# Side-chain edits in a minibinder for a TIGR04076 family protein

The target is a TIGR04076 family protein from unclassified Candidatus Bathyarchaeota.

Target sequence: MPSYRVKVTVQKKVDPAYIFDGKVPDQPGKTHPYPVCPIDEKSVWIVEKDGKMPAGFCSWAWRDLYKDLAVLRFGGGFEDWVKPPYMYTSCSDGIRPVSFKLEVLRD

Starting binder sequence: GPHERAVRRLQRLVESGAPIDEIEATANRIAEDTKDLPDGNDIKALNKALVLDVENGLRDDVALVFDGLFFYVRLID

Structure prediction before any mutation:
Amino acid sequence: MPSYRVKVTVQKKVDPAYIFDGKVPDQPGKTHPYPVCPIDEKSVWIVEKDGKMPAGFCSWAWRDLYKDLAVLRFGGGFEDWVKPPYMYTSCSDGIRPVSFKLEVLRD
Amino acid sequence: GPHERAVRRLQRLVESGAPIDEIEATANRIAEDTKDLPDGNDIKALNKALVLDVENGLRDDVALVFDGLFFYVRLID
């Protein structure tokens, strides 16, 4: 069974103001509401065929994405949900989530 | 259900340090038994990822693959 690399990019950084109708919870120990996730929305990560987390990727998001990445890396898919070679998922941050785009790289 | 029990047996083999050949054979049996069921191809892919992660000693990633395997087999049981 062939394996594939998977490109991960940010689809959207969700503004907490949208989720909380402007009444965003304060960040503990701060005098301000939670800002958006600090991830750079132009970031690109490549998950290589060995499946290791790319440098600089968020370890929380890695936990959330890994099972889908493993499916894609080994030729599985989500074609009843999203047209190949793509998949969309998000981290589990309930305040400032990030939606990610996953793309199977077929050479 | 029967597929969840099979995944639990595979998990116990991994946790007990069974030989990689036994782990791979068991994973392949699960993939074969589920190949024509919904998400069978995704279960096969997860079993391949599992064997690689076990071979490479990636304990945390192994746990994440098992979360995925249980998710899929519970849907079909």
């Amino acid at each position: 069974m062939p394996s594939y690399r998977v490109k991960v990019t940010v689809q959207k950084k969700v503004d907490p103001a949208y989720i909380f109708d402007g009444k965003v919870p304060d960040q503990p120990g701060k005098t301000h509401p939670y800002p958006v996730c600090p991830i750079d929305e132009k970031s690109v990560w490549i998950v290589e065929k060995d499946g290791k987390m790319p440098a600089g990727f968020c370890s929380w998001a890695w936990r959330d994405l890994y099972k889908d990445l493993a499916v894609l890396r080994f030729g599985g898919g989500f074609e009843d949900w999203v047209k190949p070679p793509y998949m969309y998922t998000s981290c589990s941050d309930g305040i400032r989530p990030v939606s990610f785009k996953l793309e199977v790289l077929r050479d | 259900g029967p597929h969840e029990r099979a995944v639990r047996r595979l998990q116990r083999l991994v946790e007990s340090g069974a030989p990689i050949d036994e782990i791979e054979a068991t994973a392949n049996r699960i993939a074969e038994d589920t190949k024509d069921l919904p998400d069978g191809n995704d279960i096969k892919a997860l079993n391949k990822a599992l064997v690689l992660d076990v071979e490479n000693g990636l304990r945390d990633d192994v746990a994440l693959v098992f979360d995925g395997l249980f998710f899929y087999v519970r849907l079909i049981d």

All structures and binding outcomes here are predicted, and none is measured.

1. The first edit, D53F, replaces an aspartate on binder helix 3 that hydrogen-bonds to target Y66. The calculation disfavors it, so the starting sequence remains the working design. The variant cannot be placed reliably, but phenylalanine has no way to make that hydrogen bond, which may be the cost.

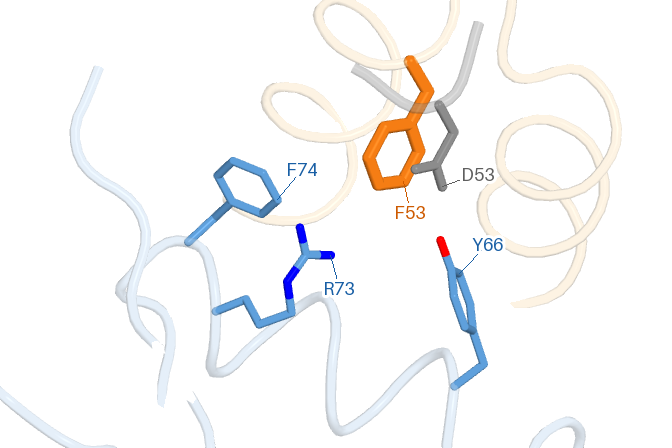
D53F beside target Y66, R73 and F74, with the old side chain gray, the new one orange and target residues blue. Only one of the repeated predictions is pictured each time, with dashes for its possible hydrogen bonds; a bond that most other predictions lack is treated as absent in the text.

2. On binder helix 4, D61N changes an aspartate that hydrogen-bonds to target W62 and rests against Y66. The modelled interface improves greatly, and the edit enters the working design. Asparagine keeps those contacts and adds a hydrogen bond to the target's G51 backbone, while binder A49 and L58 now reach target A70 and K52, respectively. The likely advantage is that an amide can donate a hydrogen bond as well as accept one.

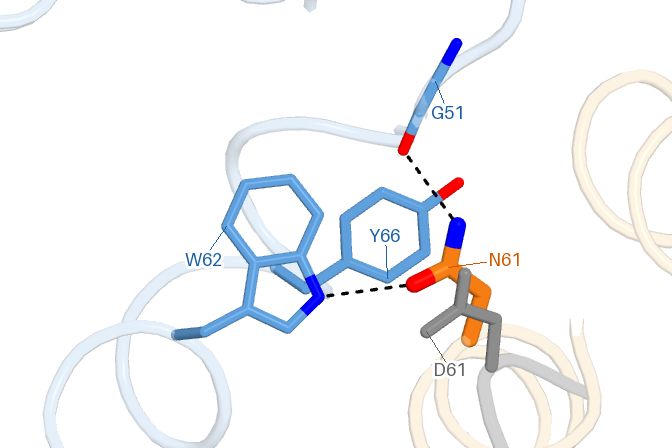
D61N with target G51, W62 and Y66.

3. D53E lengthens the binder's aspartate, which now forms a salt bridge with target R73 besides bonding to Y66. The variant is far less likely to bind, by the model, and is dropped. Glutamate keeps both interactions, but binder A49 loses target A70. Fitting the extra methylene may push the helix out of its close seat.

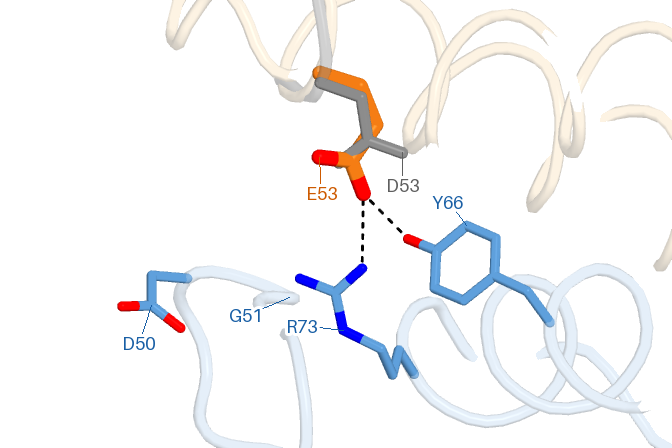
D53E with target D50, G51, Y66 and R73.

4. L52H replaces a leucine on binder helix 3 that lies against target F74. This edit is favored by the calculation and carried forward. Histidine touches target D50 as well as F74, and binder N61 gains a hydrogen bond to target Y66. A polar ring plausibly suits a spot between an acid and an aromatic side chain.

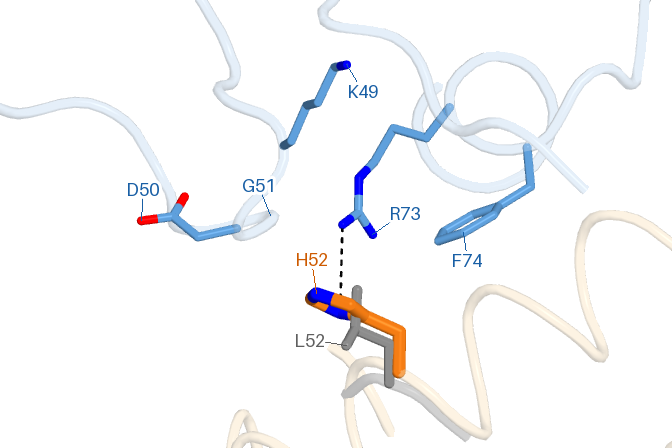
L52H among target K49, D50, G51, R73 and F74.

5. D39Y alters a binder loop residue that has no lasting contact with the target. The prediction is essentially unchanged, and the working design keeps D39. Tyrosine finds no steady partner either, apparently lying too far away.

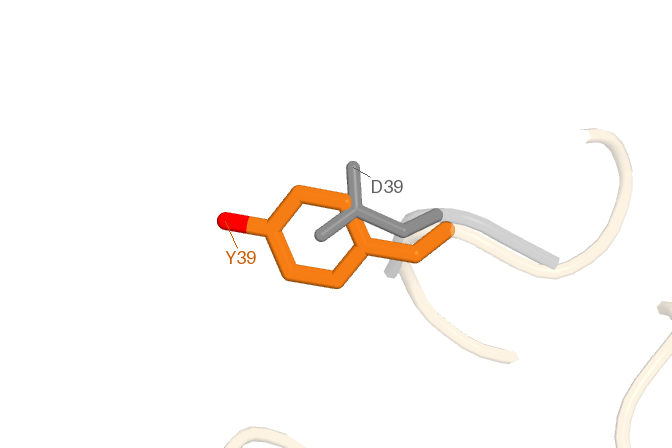
D39Y, with no target residue near enough to draw.

6. A49L enlarges an alanine on binder helix 3 that nestles against target A70 and F74. The modelled interface deteriorates sharply, so alanine stays. No dependable binding arrangement emerges, and the likely explanation is that leucine needs more room than this site offers.

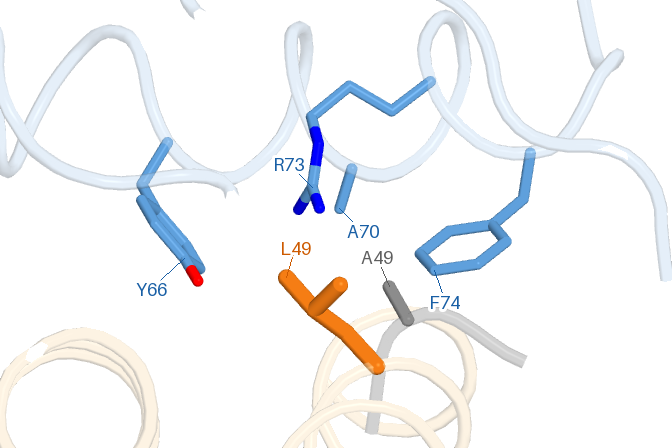
A49L with target Y66, A70, R73 and F74.

7. N61L removes the binder amide that hydrogen-bonds to target W62, Y66 and the G51 backbone. The calculation strongly disfavors the edit, and N61 is retained. Leucine still touches W62 and Y66 but makes none of those bonds. Binder D53 also loses its salt bridge to target R73, and binder L46 and L58 part from target A70 and K52. The amide thus seems to steady the wider interface.

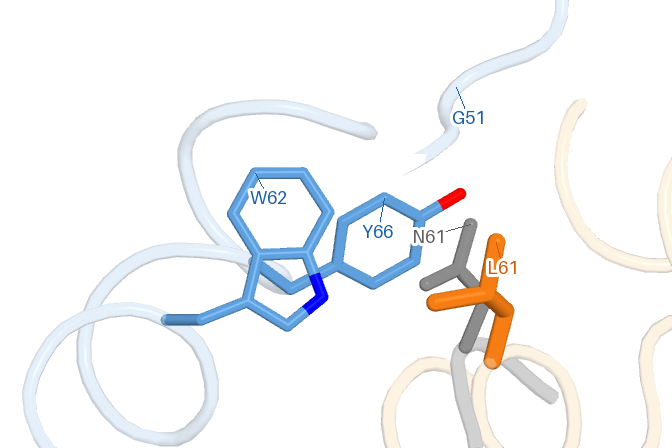
N61L with target G51, W62 and Y66.

8. A49Y puts an aromatic ring where the binder's methyl group meets target A70 and F74. By the model, binding becomes much less likely, and the working design stands. As with leucine, the binder's placement is uncertain, which again suggests crowding.

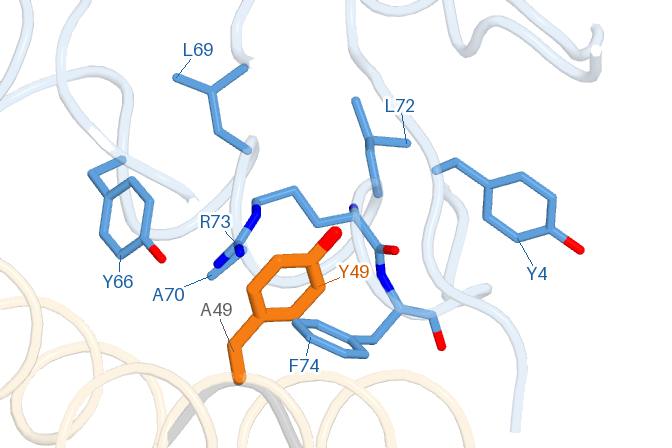
A49Y laid onto the working design's pose, with target Y4, Y66, L69, A70, L72, R73 and F74.

9. This round pairs D42R with N61Q. Binder D42, on helix 3, touches target V71 and hydrogen-bonds to the G77 backbone, while binder N61 bonds to target G51, W62 and Y66. The calculation shows no real preference, so the pair is not kept. Arginine adds contact with target F78 and a salt bridge to D80. Glutamine keeps Y66 but trades the G51 and W62 bonds for one to the target's D50 backbone. A gain and a loss may cancel, though this round alone cannot separate them.

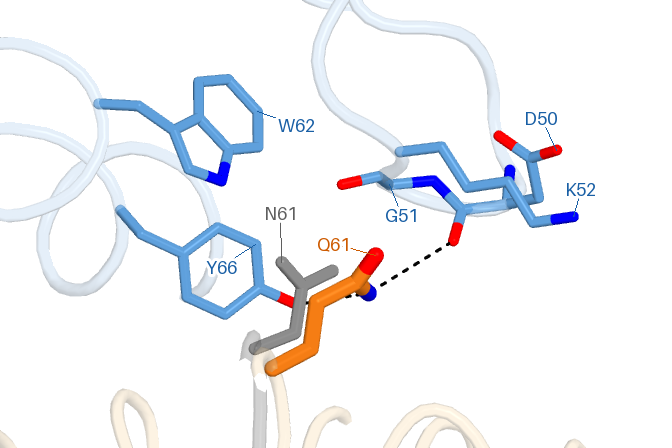
N61Q with target D50, G51, K52, W62 and Y66.

10. K48P replaces a lysine on binder helix 3 that leans on target M1 and F74. The variant is heavily disfavored by the calculation and set aside. Proline touches the same residues, although binder N41 loses its hydrogen bond to the target's G75 backbone. Lacking a backbone NH, proline probably distorts the helix that carries much of the interface.

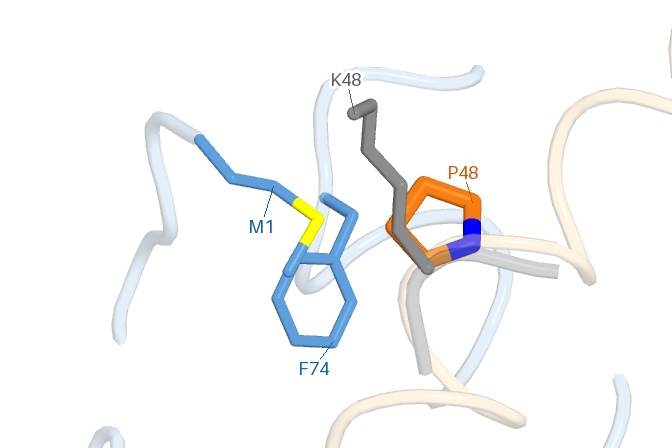
K48P with target M1 and F74.

11. D42E and N61S come together, changing the binder aspartate at target V71 and G77 and the asparagine at target G51, W62 and Y66. The modelled interface deteriorates, and neither edit is kept. Glutamate reaches target F78 but gives up the G77 bond, while serine touches Y66 without any of the amide's hydrogen bonds. These losses may explain the result, but neither edit can be singled out.

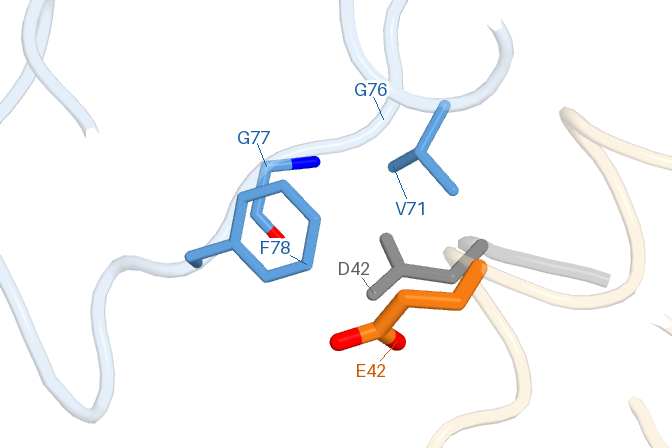
D42E with target V71, G76, G77 and F78.

12. D42R is now made alone, replacing the binder aspartate that contacts target V71 and G77. The variant is more likely to bind, by the model, and becomes the working design. Arginine preserves both contacts, lies against target F78 and forms a salt bridge with D80, while binder N41 shifts its hydrogen bond from the target's G75 backbone to G77. Reach and positive charge probably both help. By comparison, N61Q appears to have offset this benefit in round 9.

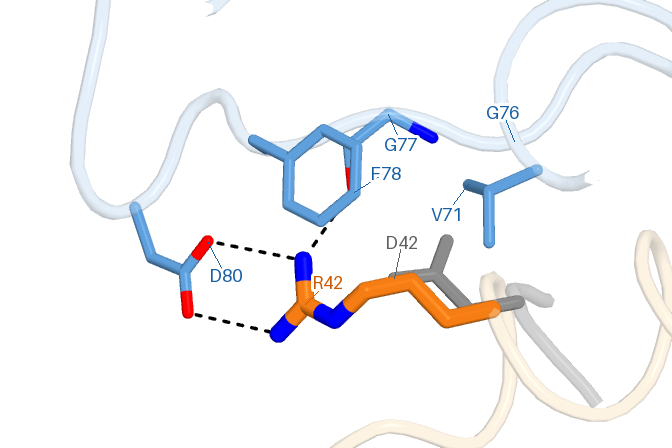
D42R with target V71, G76, G77, F78 and D80.

13. L64E puts an acid on binder helix 4, where leucine sits against target R63 and Y66. The modelled interface holds about level, and leucine stays. Glutamate touches the same residues without forming a salt bridge to R63, so a nearby opposite charge does not guarantee a gain.

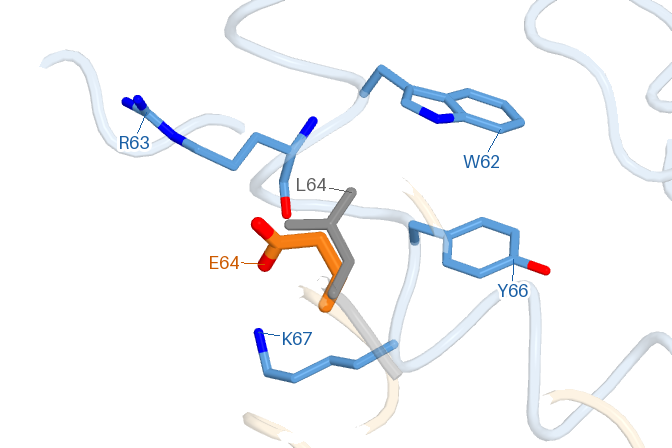
L64E with target W62, R63, Y66 and K67.

14. D39Y is combined with G68Q. Binder D39 now lies near the like-charged target D80, and G68, on binder helix 4, only grazes target K67. The calculation favors the pair, and both edits join the working design. Glutamine settles against K67, while tyrosine has no steady contact. The gain could come from new packing, relief of repulsion, or both. Round 5 does not settle this, because it tested D39Y before R42 was present.

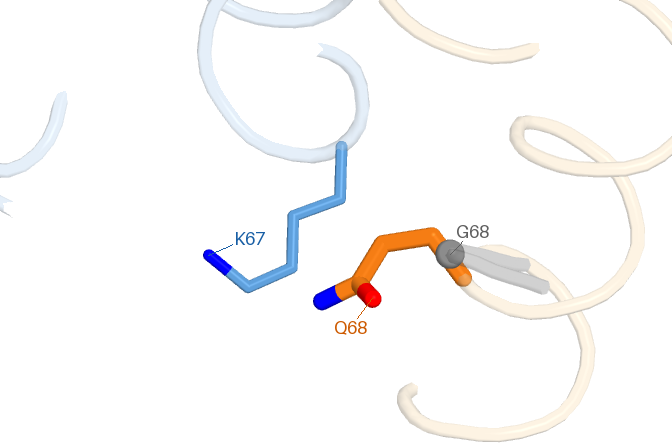
G68Q beside target K67.

15. K48E reverses the charge of the binder lysine that rests on target M1 and F74. Predicted binding hardly changes, so lysine is retained. Glutamate makes the same contacts. Taken with round 10, this suggests that helix geometry matters more here than charge.

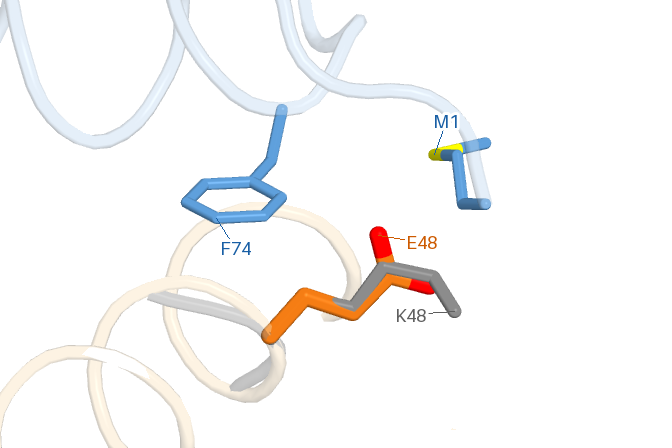
K48E with target M1 and F74.

16. D53F is tried in the current working design, where the binder's aspartate hydrogen-bonds to target Y66 and pairs with R73. The modelled interface deteriorates severely, and D53 stays. Phenylalanine lies against target Y66 and F74 but forfeits both polar interactions. Despite new contacts at binder N41 and R42, binder K48, A49 and H52 lose target M1, A70 and D50, respectively. The ring probably displaces the helix as well as removing an anchor.

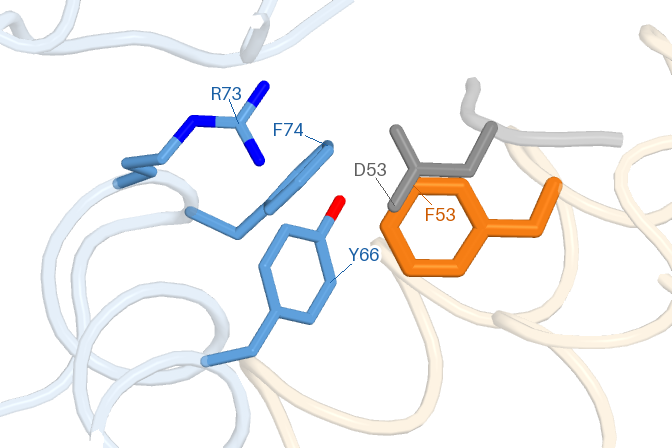
D53F with target Y66, R73 and F74.

The best design overall comes from round 14 and carries D39Y, D42R, L52H, D61N and G68Q. The calculation favors it strongly over the start, and its interface is predicted with confidence.

Final binder sequence: GPHERAVRRLQRLVESGAPIDEIEATANRIAEDTKDLPYGNRIKALNKALVHDVENGLRDNVALVFDQLFFYVRLID

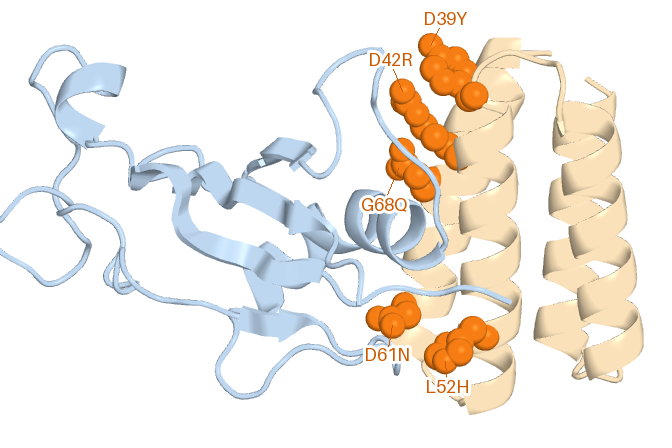
The final complex, with the target pale blue, the binder pale orange and side chains that differ from the start as orange spheres.

The predictions favor a binder that lays helix 3 closely over target A70, V71 and F74, using A45, L46 and A49, while binder L64 and V65 cover target Y66. Polar side chains of a particular length surround this packing. Binder position 53 does best with aspartate, facing target Y66 and R73. Position 61 does best with asparagine, bonding to target W62 and the G51 backbone.

At the edges, the model prefers arginine at binder position 42, reaching target F78 and D80, and histidine at 52, between target D50 and F74. Binder Y39 and Q68 are supported only as a pair, and glutamate is tolerated at 48 or 64 without benefit. The predictions argue against bulk at 49, proline at 48, a longer or aromatic side chain at 53, and an acidic or hydrophobic one at 61.